Designing a nanobody against a winged helix-turn-helix protein

A glutamate puts a negative charge on a helix of this target, beside a greasy patch of valine and leucine. The target is a winged helix-turn-helix domain-containing protein from Bacteroidota, possibly a single domain of it, and the binder is a nanobody. All complexes here are modeled, and the binding outcomes drawn from them are predictions, not measurements.

Target sequence: MREFIARVRVIFRRNEEKARYSSPQSAQIIIAGLEIDVDKRKVMLRGERIELSPREFELIVLLASNPCRSYSRKQLLSLVWGYDFEGYEHTVNTRINRLRGKIETDVSSPTFILTTWGIGYRFNEEL

Starting nanobody: EVQLVESGGGLVQAGGSLRLSCVASGIILGYNVTAWYRQPPGNERDWVATIFFQRKQYADSVKGRFTVSRDNAKNTLYLQMNSLEPEDTATYYCWDENRKIWGQGTLVTVSS

The two are predicted to dock like this:
């Protein structure tokens, strides 16, 4: 089976730019005008700073890091909020809606965060 | 090439402690969902613990006894196991959700 690399990009400086090499723990996720600096918890969209809550930030990092994967609401609740939020799956919907309101040009036709009908949510792998 | 290599397993008496390590190469663990699983002899692989950013989650059977942690400078995932019981005997595996890869496992045997 051929494994296709996830659309998540972790950007490190090349060897030829070694003097500007950041920490090995540093990562930027850059997709279609969305830029996420995980170490600085900084999100830029088409050049403008976007302010996310802690949960929104962790949510976008999780999704954008794994664009080929759909996450159920239970998985997102567990990974982003912690295991103790049983029965609170609607909290995920509310937070996705808030996140879409901040990053989608048209919340009724999202392009970054897609619904996988019957399953949950995913980051768009076709950007 | 991307690899996860576990170490630190061995034989320990009940009530004892072990610290497992999982060293990653070819990937950066710092932002990934990473986890420990264990496979008792003759059984399926069971979830043990997960870490994502500062958030740690544990299986009920290990809460209060096991601690997952990550050292991003060393690109290493840890599992501190205290108050070990014979039922903790298993091969322990490191898992990286982002790359969907397993380590080779490290055997922990807890004798009574």
């Amino acid at each position: 089976m051929r494994e296709f690399i996830a659309r998540v990009r972790v950007i490190f400086r090349r060897n030829e730019e070694k003097a500007r090499y950041s920490s090995p723990q540093s990562a930027q996720i850059i997709i279609a005008g969305l830029e996420i600096d995980v170490d600085k918890r900084k999100v830029m969209l088409r050049g403008e700073r976007i302010e996310l809550s802690p949960r929104e930030f962790e949510l976008i990092v999780l999704l954008a890091s794994n664009p080929c994967r759909s996450y159920s609401r239970k998985q997102l609740l567990s990974l982003v909020w912690g295991y103790d939020f049983e029965g609170y799956e609607h909290t995920v919907n509310t937070r996705i809606n808030r996140l879409r309101g901040k990053i989608e040009t048209d919340v009724s036709s999202p392009t970054f965060i897609l619904t996988t009908w019957g399953i949950g949510y995913r980051f768009n792998e076709e950007l | 090439e991307v690899q996860l290599v576990e170490s630190g397993g061995g034989l320990v008496q009940a009530g004892g402690s072990l610290r497992l390590s999982c060293v990653a190469s070819g990937i950066i663990l710092g932002y990934n969902v990473t986890a420990w699983y264990r496979q008792p002899p003759g059984n399926e692989r069971d979830w043990v613990a997960t870490i994502f950013f500062q958030r740690k989650q544990y299986a009920d059977s290990v809460k209060g006894r096991f601690t997952v942690s990550r050292d991003n400078a060393k690109n290493t995932l840890y599992l501190q196991m205290n108050s070990l019981e014979p039922e903790d005997t298993a091969t322990y595996y490191c898992w990286d959700e982002n790359r969907k890869i397993w380590g080779q496992g490290t055997l922990v045997t807890v004798s009574s």

Numbering runs sequentially along each chain, with no antibody scheme. That glutamate is the target's Glu58, which the nanobody's CDR2 loop meets with Phe52, Phe53 and Arg55. CDR1 lies near the target's Ala27 and Val38, and CDR3 reaches its Arg69. Each step modifies the best design so far and is compared with it.

Step 1. Problem: What does Tyr31Leu, in CDR1, do? Solution: The swap is predicted to impair binding and is dropped. Tyrosine rests on the target's Ala27 and Val38, whereas the leucine variant cannot be placed reliably. The smaller side chain may cover that surface less well in this starting arrangement.

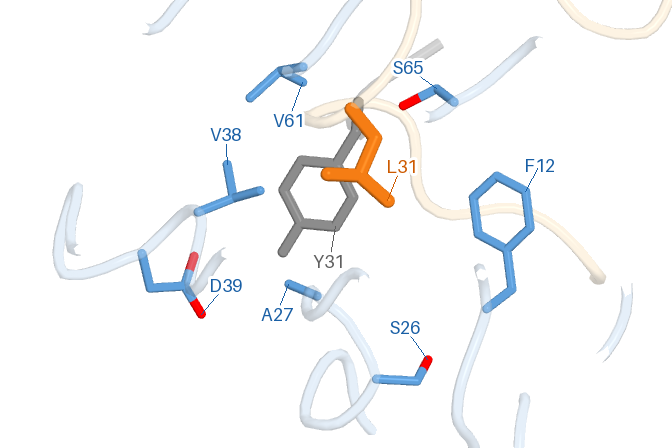
Tyr31Leu near the target's Ala27 and Val38, with the old side chain gray, the new one orange and target residues blue. In every panel, a dashed line is a polar contact in that particular model; only those that persist from model to model count as bonds in the text.

Step 2. Problem: How do Val33Ile in CDR1 and Phe53Tyr in CDR2 fare together? Solution: Predicted binding is greatly reduced, and neither stays. Val33 touches the target's Leu79, and Phe53 its Val38, Glu58 and Val61. Both swaps add bulk, but with no dependable model of the variant, neither can be singled out.

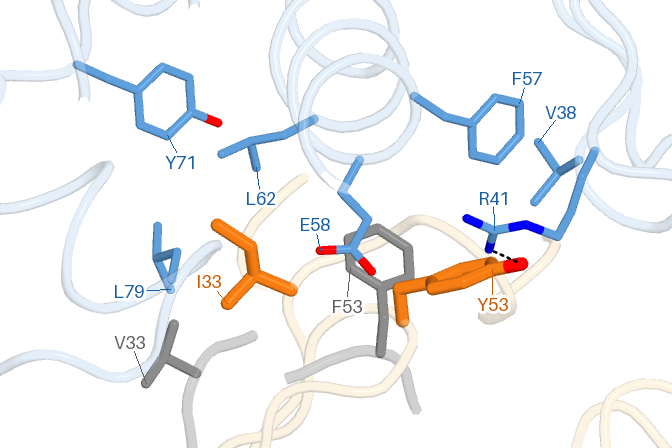
Val33Ile and Phe53Tyr with the target's Val38, Glu58 and Leu79.

Step 3. Problem: What follows from Phe52Ile in CDR2? Solution: The variant is expected to be a much weaker binder and is discarded. The phenyl ring lies against the target's Glu58, Leu62 and Leu79. Isoleucine yields no trustworthy placement, which suggests that being hydrophobic is not enough here.

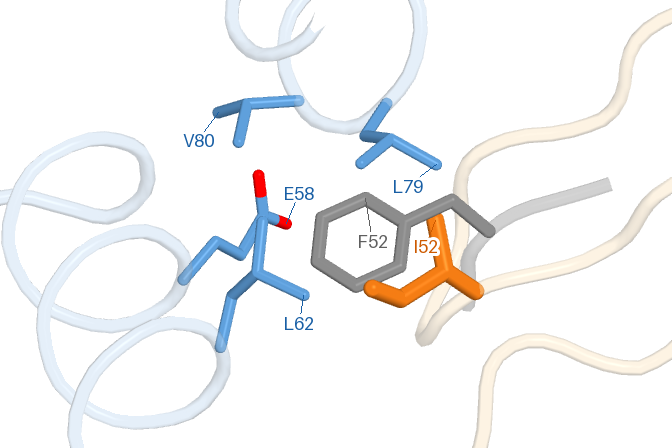
Phe52Ile beside the target's Glu58, Leu62 and Leu79.

Step 4. Problem: What happens when CDR1 takes Tyr31Met and Val33Leu? Solution: The pair is predicted to impair binding, so both are dropped. The original residues cover the target's Ala27, Val38 and Leu79. Their replacements are nonpolar but differently shaped, and the modeled complex is too uncertain to show which matters.

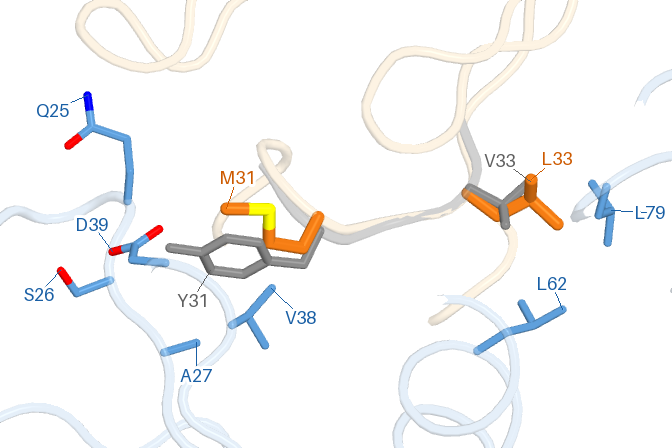
Tyr31Met and Val33Leu, laid onto the earlier design's pose, near the target's Ala27, Val38 and Leu79.

Step 5. Problem: How does Phe52Asn affect CDR2? Solution: Predicted binding falls sharply, and Phe52 stays. The variant has no reliable pose. A small polar amide is probably a poor substitute for a ring against the target's Leu62 and Leu79, whose side chains offer no hydrogen bonds.

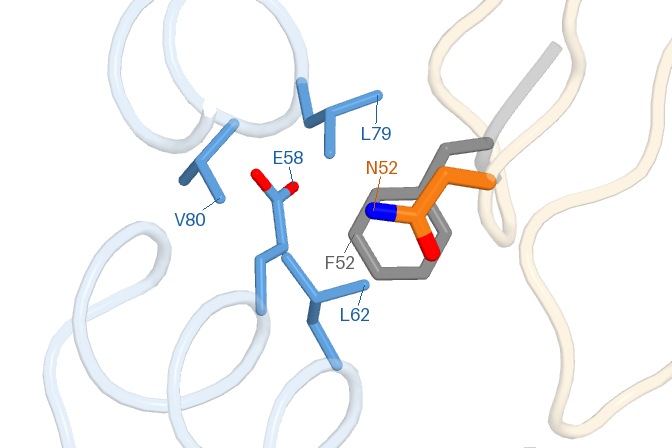
Phe52Asn with the target's Glu58, Leu62 and Leu79.

Step 6. Problem: What does Phe53Leu do in the same loop? Solution: Predicted binding is improved, making this the best design so far. Leucine keeps the ring's contacts with the target's Glu58 and Val61 but gives up Val38. The nanobody shifts, bringing its Phe52 onto the target's Val61 and its Asn98 into a hydrogen bond with the target's Ser65. The smaller side chain may let the surrounding interface seat better.

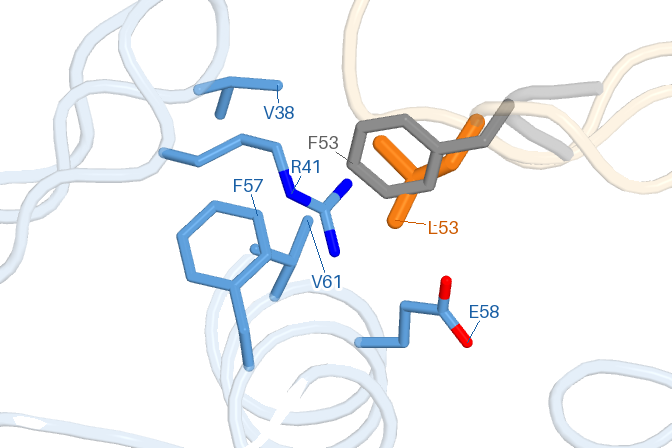
Phe53Leu among the target's Val38, Glu58 and Val61.

Step 7. Problem: What comes of pairing Leu53Arg with Arg55Asn in CDR2? Solution: This is expected to be a far weaker binder, and the pair is set aside. Leu53 sits on the target's Glu58 and Val61, while the binder's Arg55 hydrogen-bonds to the backbone of the target's Val80. A long, charged residue may fit badly beside Val61, but the variant has no clear pose and the effects cannot be separated here.

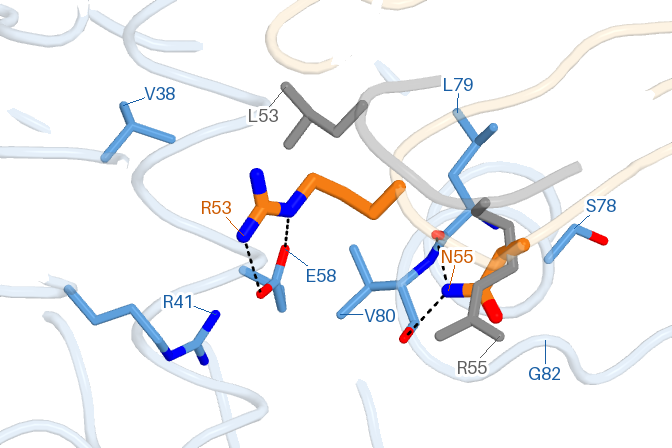
Leu53Arg and Arg55Asn near the target's Glu58, Leu79 and Val80.

Step 8. Problem: What is the effect of Phe52Trp? Solution: The swap is predicted to impair binding severely and is rejected. Phe52 now nestles against the target's Val61 and Leu62, and the tryptophan variant finds no convincing placement. Its double ring may be too large, so aromatic character alone seems insufficient.

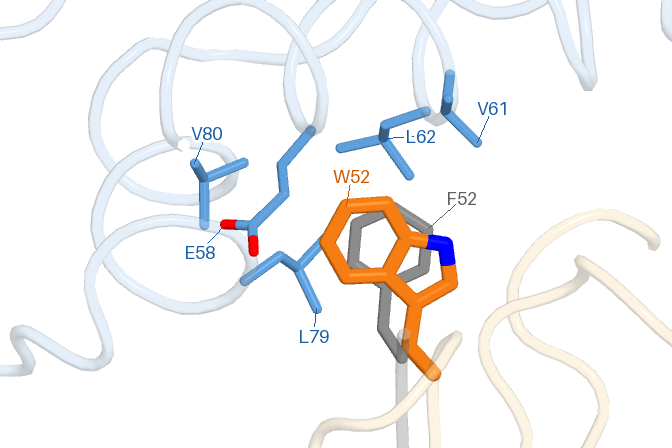
Phe52Trp beside the target's Val61, Leu62 and Leu79.

Step 9. Problem: How does Glu97Trp, in CDR3, fare? Solution: Predicted binding is reduced, so Glu97 remains. Glutamate lies against the target's Arg69 and forms a salt bridge with it. In a shifted pose, tryptophan instead touches the target's Tyr71, Gln75 and Leu79. The new packing apparently fails to repay the lost charge pair.

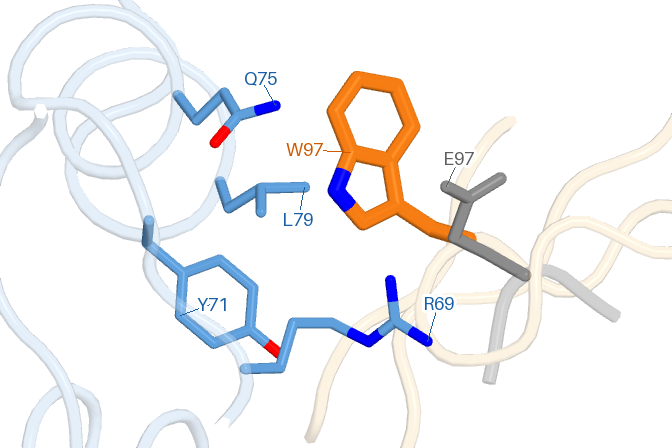
Glu97Trp with the target's Arg69, Tyr71, Gln75 and Leu79.

Step 10. Problem: What does Leu53Tyr do to CDR2? Solution: A much weaker binder is expected, and leucine is retained. Leucine fits against the target's Glu58 and Val61, while tyrosine leaves the complex uncertain. Since phenylalanine gives a defined pose in the starting design, the hydroxyl's extra length or polarity may be the difficulty.

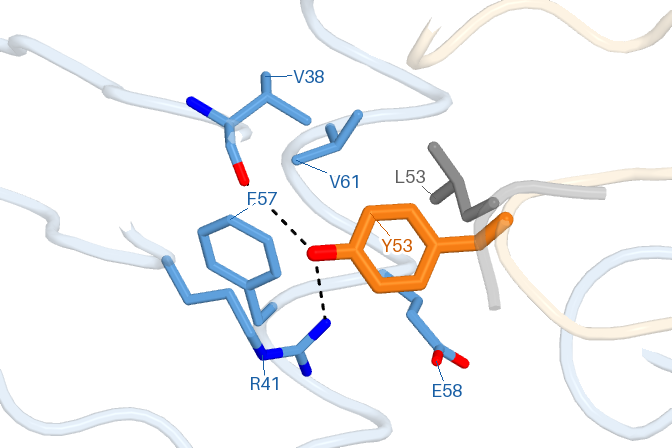
Leu53Tyr near the target's Val38, Glu58 and Val61.

Step 11. Problem: What results from Ile28Leu in CDR1? Solution: The swap is predicted to impair binding and is not kept. Isoleucine only grazes the target's Ala27, whereas leucine rests on its Val10, Phe12 and Ala27. Elsewhere, the binder's Asn98 loses contact with the target's Asn66. That loss may contribute, but the local contacts do not explain the result.

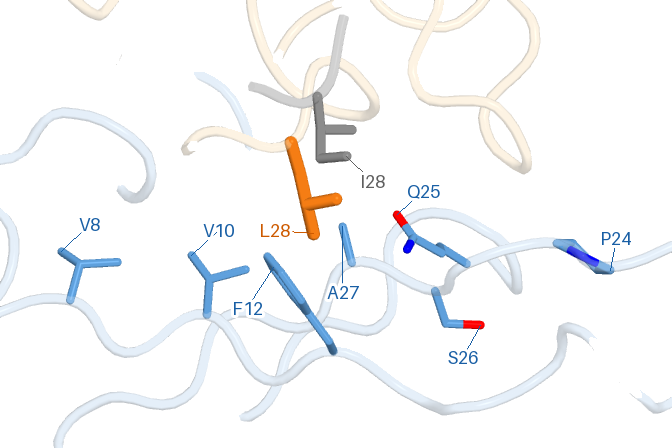
Ile28Leu with the target's Val10, Phe12 and Ala27.

Step 12. Problem: What does Arg55Asn do by itself in CDR2? Solution: The variant is expected to be a stronger binder and becomes the best design so far. Arginine hydrogen-bonds to the target's Val80 backbone and touches its Trp81 and Gly82, but sits near the target's own positive Arg55. Asparagine hydrogen-bonds to the target's Glu58 and the backbone of Leu79 and Val80, and the shifted pose returns the binder's Phe52 to Glu58. Relief of repulsion and a better polar fit probably both help. In hindsight, Leu53Arg is the likely cause of the loss in step 7.

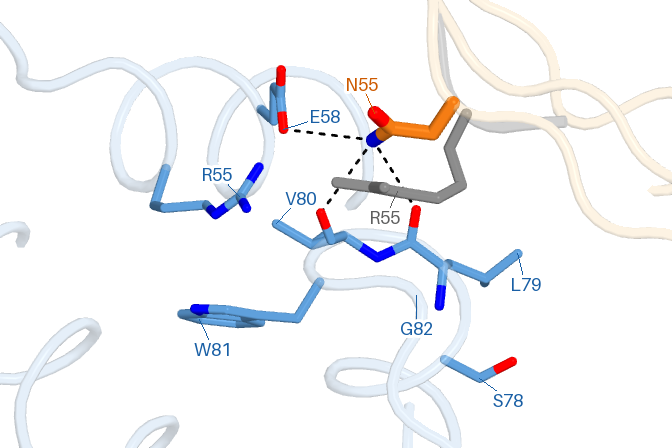
The binder's Arg55Asn among the target's Arg55, Glu58, Leu79 and Val80.

Step 13. Problem: How do Gly30Arg and Tyr31Leu work together in CDR1? Solution: The pair is predicted to improve binding, and both carry forward. Glycine only brushes the target's Val38, while arginine, in an adjusted pose, lies against its Asp39 and forms a salt bridge. Leu31 preserves tyrosine's contacts with the target's Ala27, Ile29 and Val38 and the backbone hydrogen bond to Ser65, though not the packing on that serine. The charge pair is a plausible source of the gain, but neither swap is isolated in this setting, which differs from that of step 1.

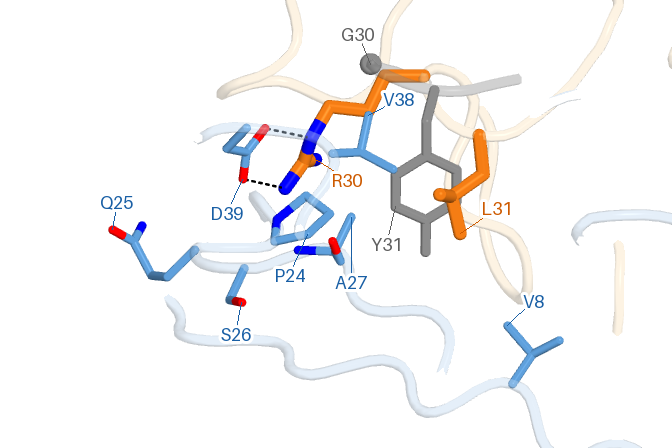
Gly30Arg and Tyr31Leu near the target's Ala27, Val38 and Asp39.

Step 14. Problem: What happens with Ile28Leu in CDR1 plus Leu53Ile in CDR2? Solution: Predicted binding is greatly reduced, and both are discarded. As the pose moves, the binder's residue 28 trades the target's Val10 for Ala27, and its residue 53 keeps Glu58 but loses Val61. Isoleucine branches closer to the backbone and may reach that valine poorly, although Ile28Leu, unfavorable in step 11, may share the blame.

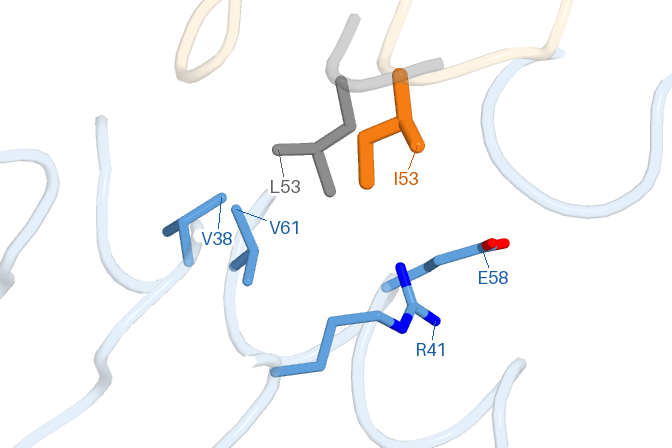
Leu53Ile with the target's Val38, Glu58 and Val61.

Step 15. Problem: How does CDR2 respond to Phe52Leu with Leu53Met? Solution: Together they are predicted to impair binding heavily, and neither is kept. Both original residues press on the target's Glu58 and Val61, with Phe52 also reaching Leu62. The replacements remain nonpolar but may match this helix less well; no credible pose emerges to tell them apart.

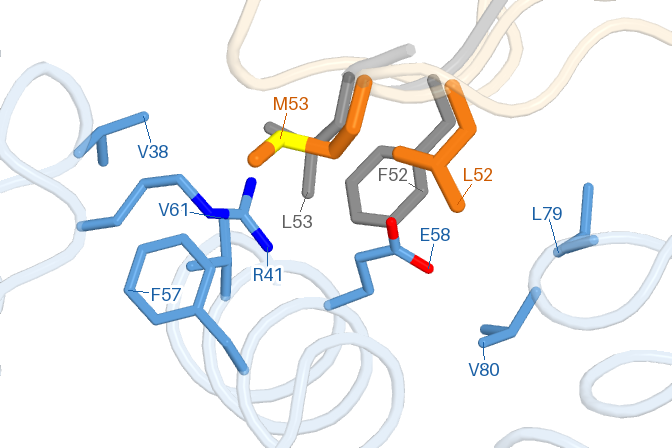
Phe52Leu and Leu53Met near the target's Glu58, Val61 and Leu79.

Step 16. Problem: What does Leu31His do in CDR1? Solution: The variant is expected to be a weaker binder, so Leu31 stays. Histidine still touches the target's Ala27, Ile29 and Val38, but the pose shifts and the backbone hydrogen bond to Ser65 disappears. That loss, and a more polar ring on a greasy surface, may account for the decline.

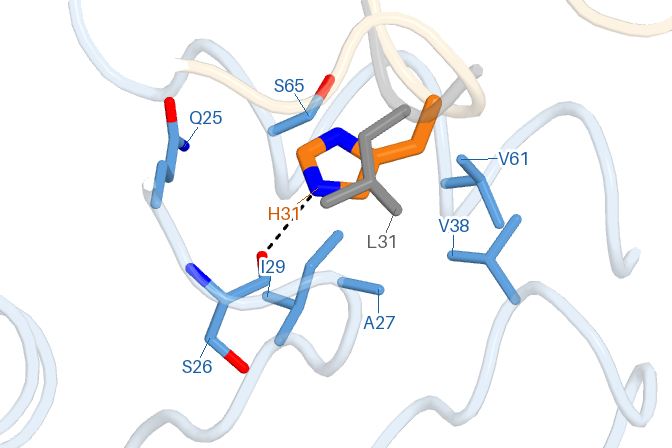
Leu31His, with the old binder laid onto the new pose, beside the target's Ala27, Ile29, Val38 and Ser65.

Step 17. Problem: What does Phe52Leu do alone? Solution: Predicted binding drops steeply, and the swap is rejected. Phenylalanine spans the target's Glu58, Val61 and Leu62, while the leucine variant cannot be positioned with confidence. The site seems to need that ring's size and flat shape. This swap could by itself explain step 15, leaving Leu53Met unresolved.

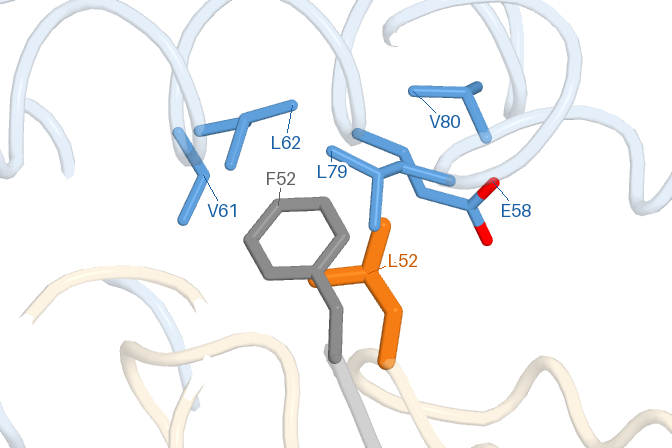
Phe52Leu beside the target's Glu58, Val61 and Leu62.

The best design overall comes from step 13 and carries Gly30Arg, Tyr31Leu, Phe53Leu and Arg55Asn. It is expected to be a much stronger binder than the starting nanobody, and its interface is modeled with confidence.

Final nanobody: EVQLVESGGGLVQAGGSLRLSCVASGIILRLNVTAWYRQPPGNERDWVATIFLQNKQYADSVKGRFTVSRDNAKNTLYLQMNSLEPEDTATYYCWDENRKIWGQGTLVTVSS

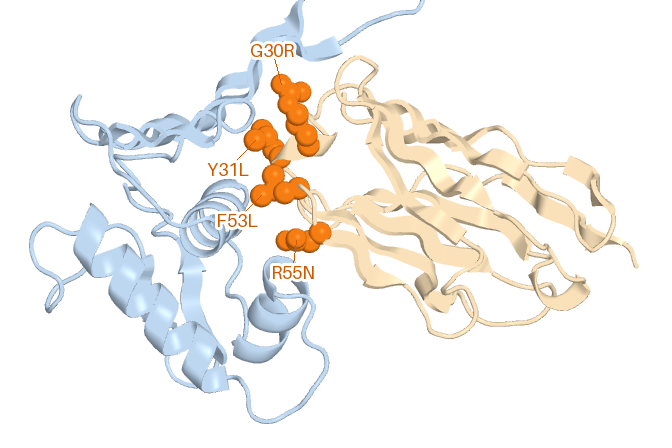
The whole final complex, with the target pale blue, the binder pale orange and side chains that differ from the start as orange spheres.

Against this target, the predictions favor a closely fitted hydrophobic center. The binder's Phe52 and Leu53 cover the helix bearing the target's Glu58, Val61 and Leu62. At binder position 55 they favor a short, neutral amide that hydrogen-bonds to Glu58 and the backbone of Leu79 and Val80.

In CDR1, they favor Arg30 and Leu31 as a pair, facing the target's Asp39 and its nonpolar Ala27, Ile29 and Val38. Ile28 stays on the target's Val10, and Val33 on its Leu79, though position 33 is never varied alone. In CDR3, acidic Glu97 suits the target's Arg69. The binder's Gln57 and Asn98 add hydrogen bonds to the target's Ser78 and Ser65, respectively, but are untested.

The predictions argue against replacing the binder's Phe52 with anything tried, whether aliphatic, polar or larger. They also disfavor tyrosine and probably arginine or isoleucine at 53, leucine at 28, histidine at 31, a positive charge at 55, and giving up the salt bridge at 97 for bulk.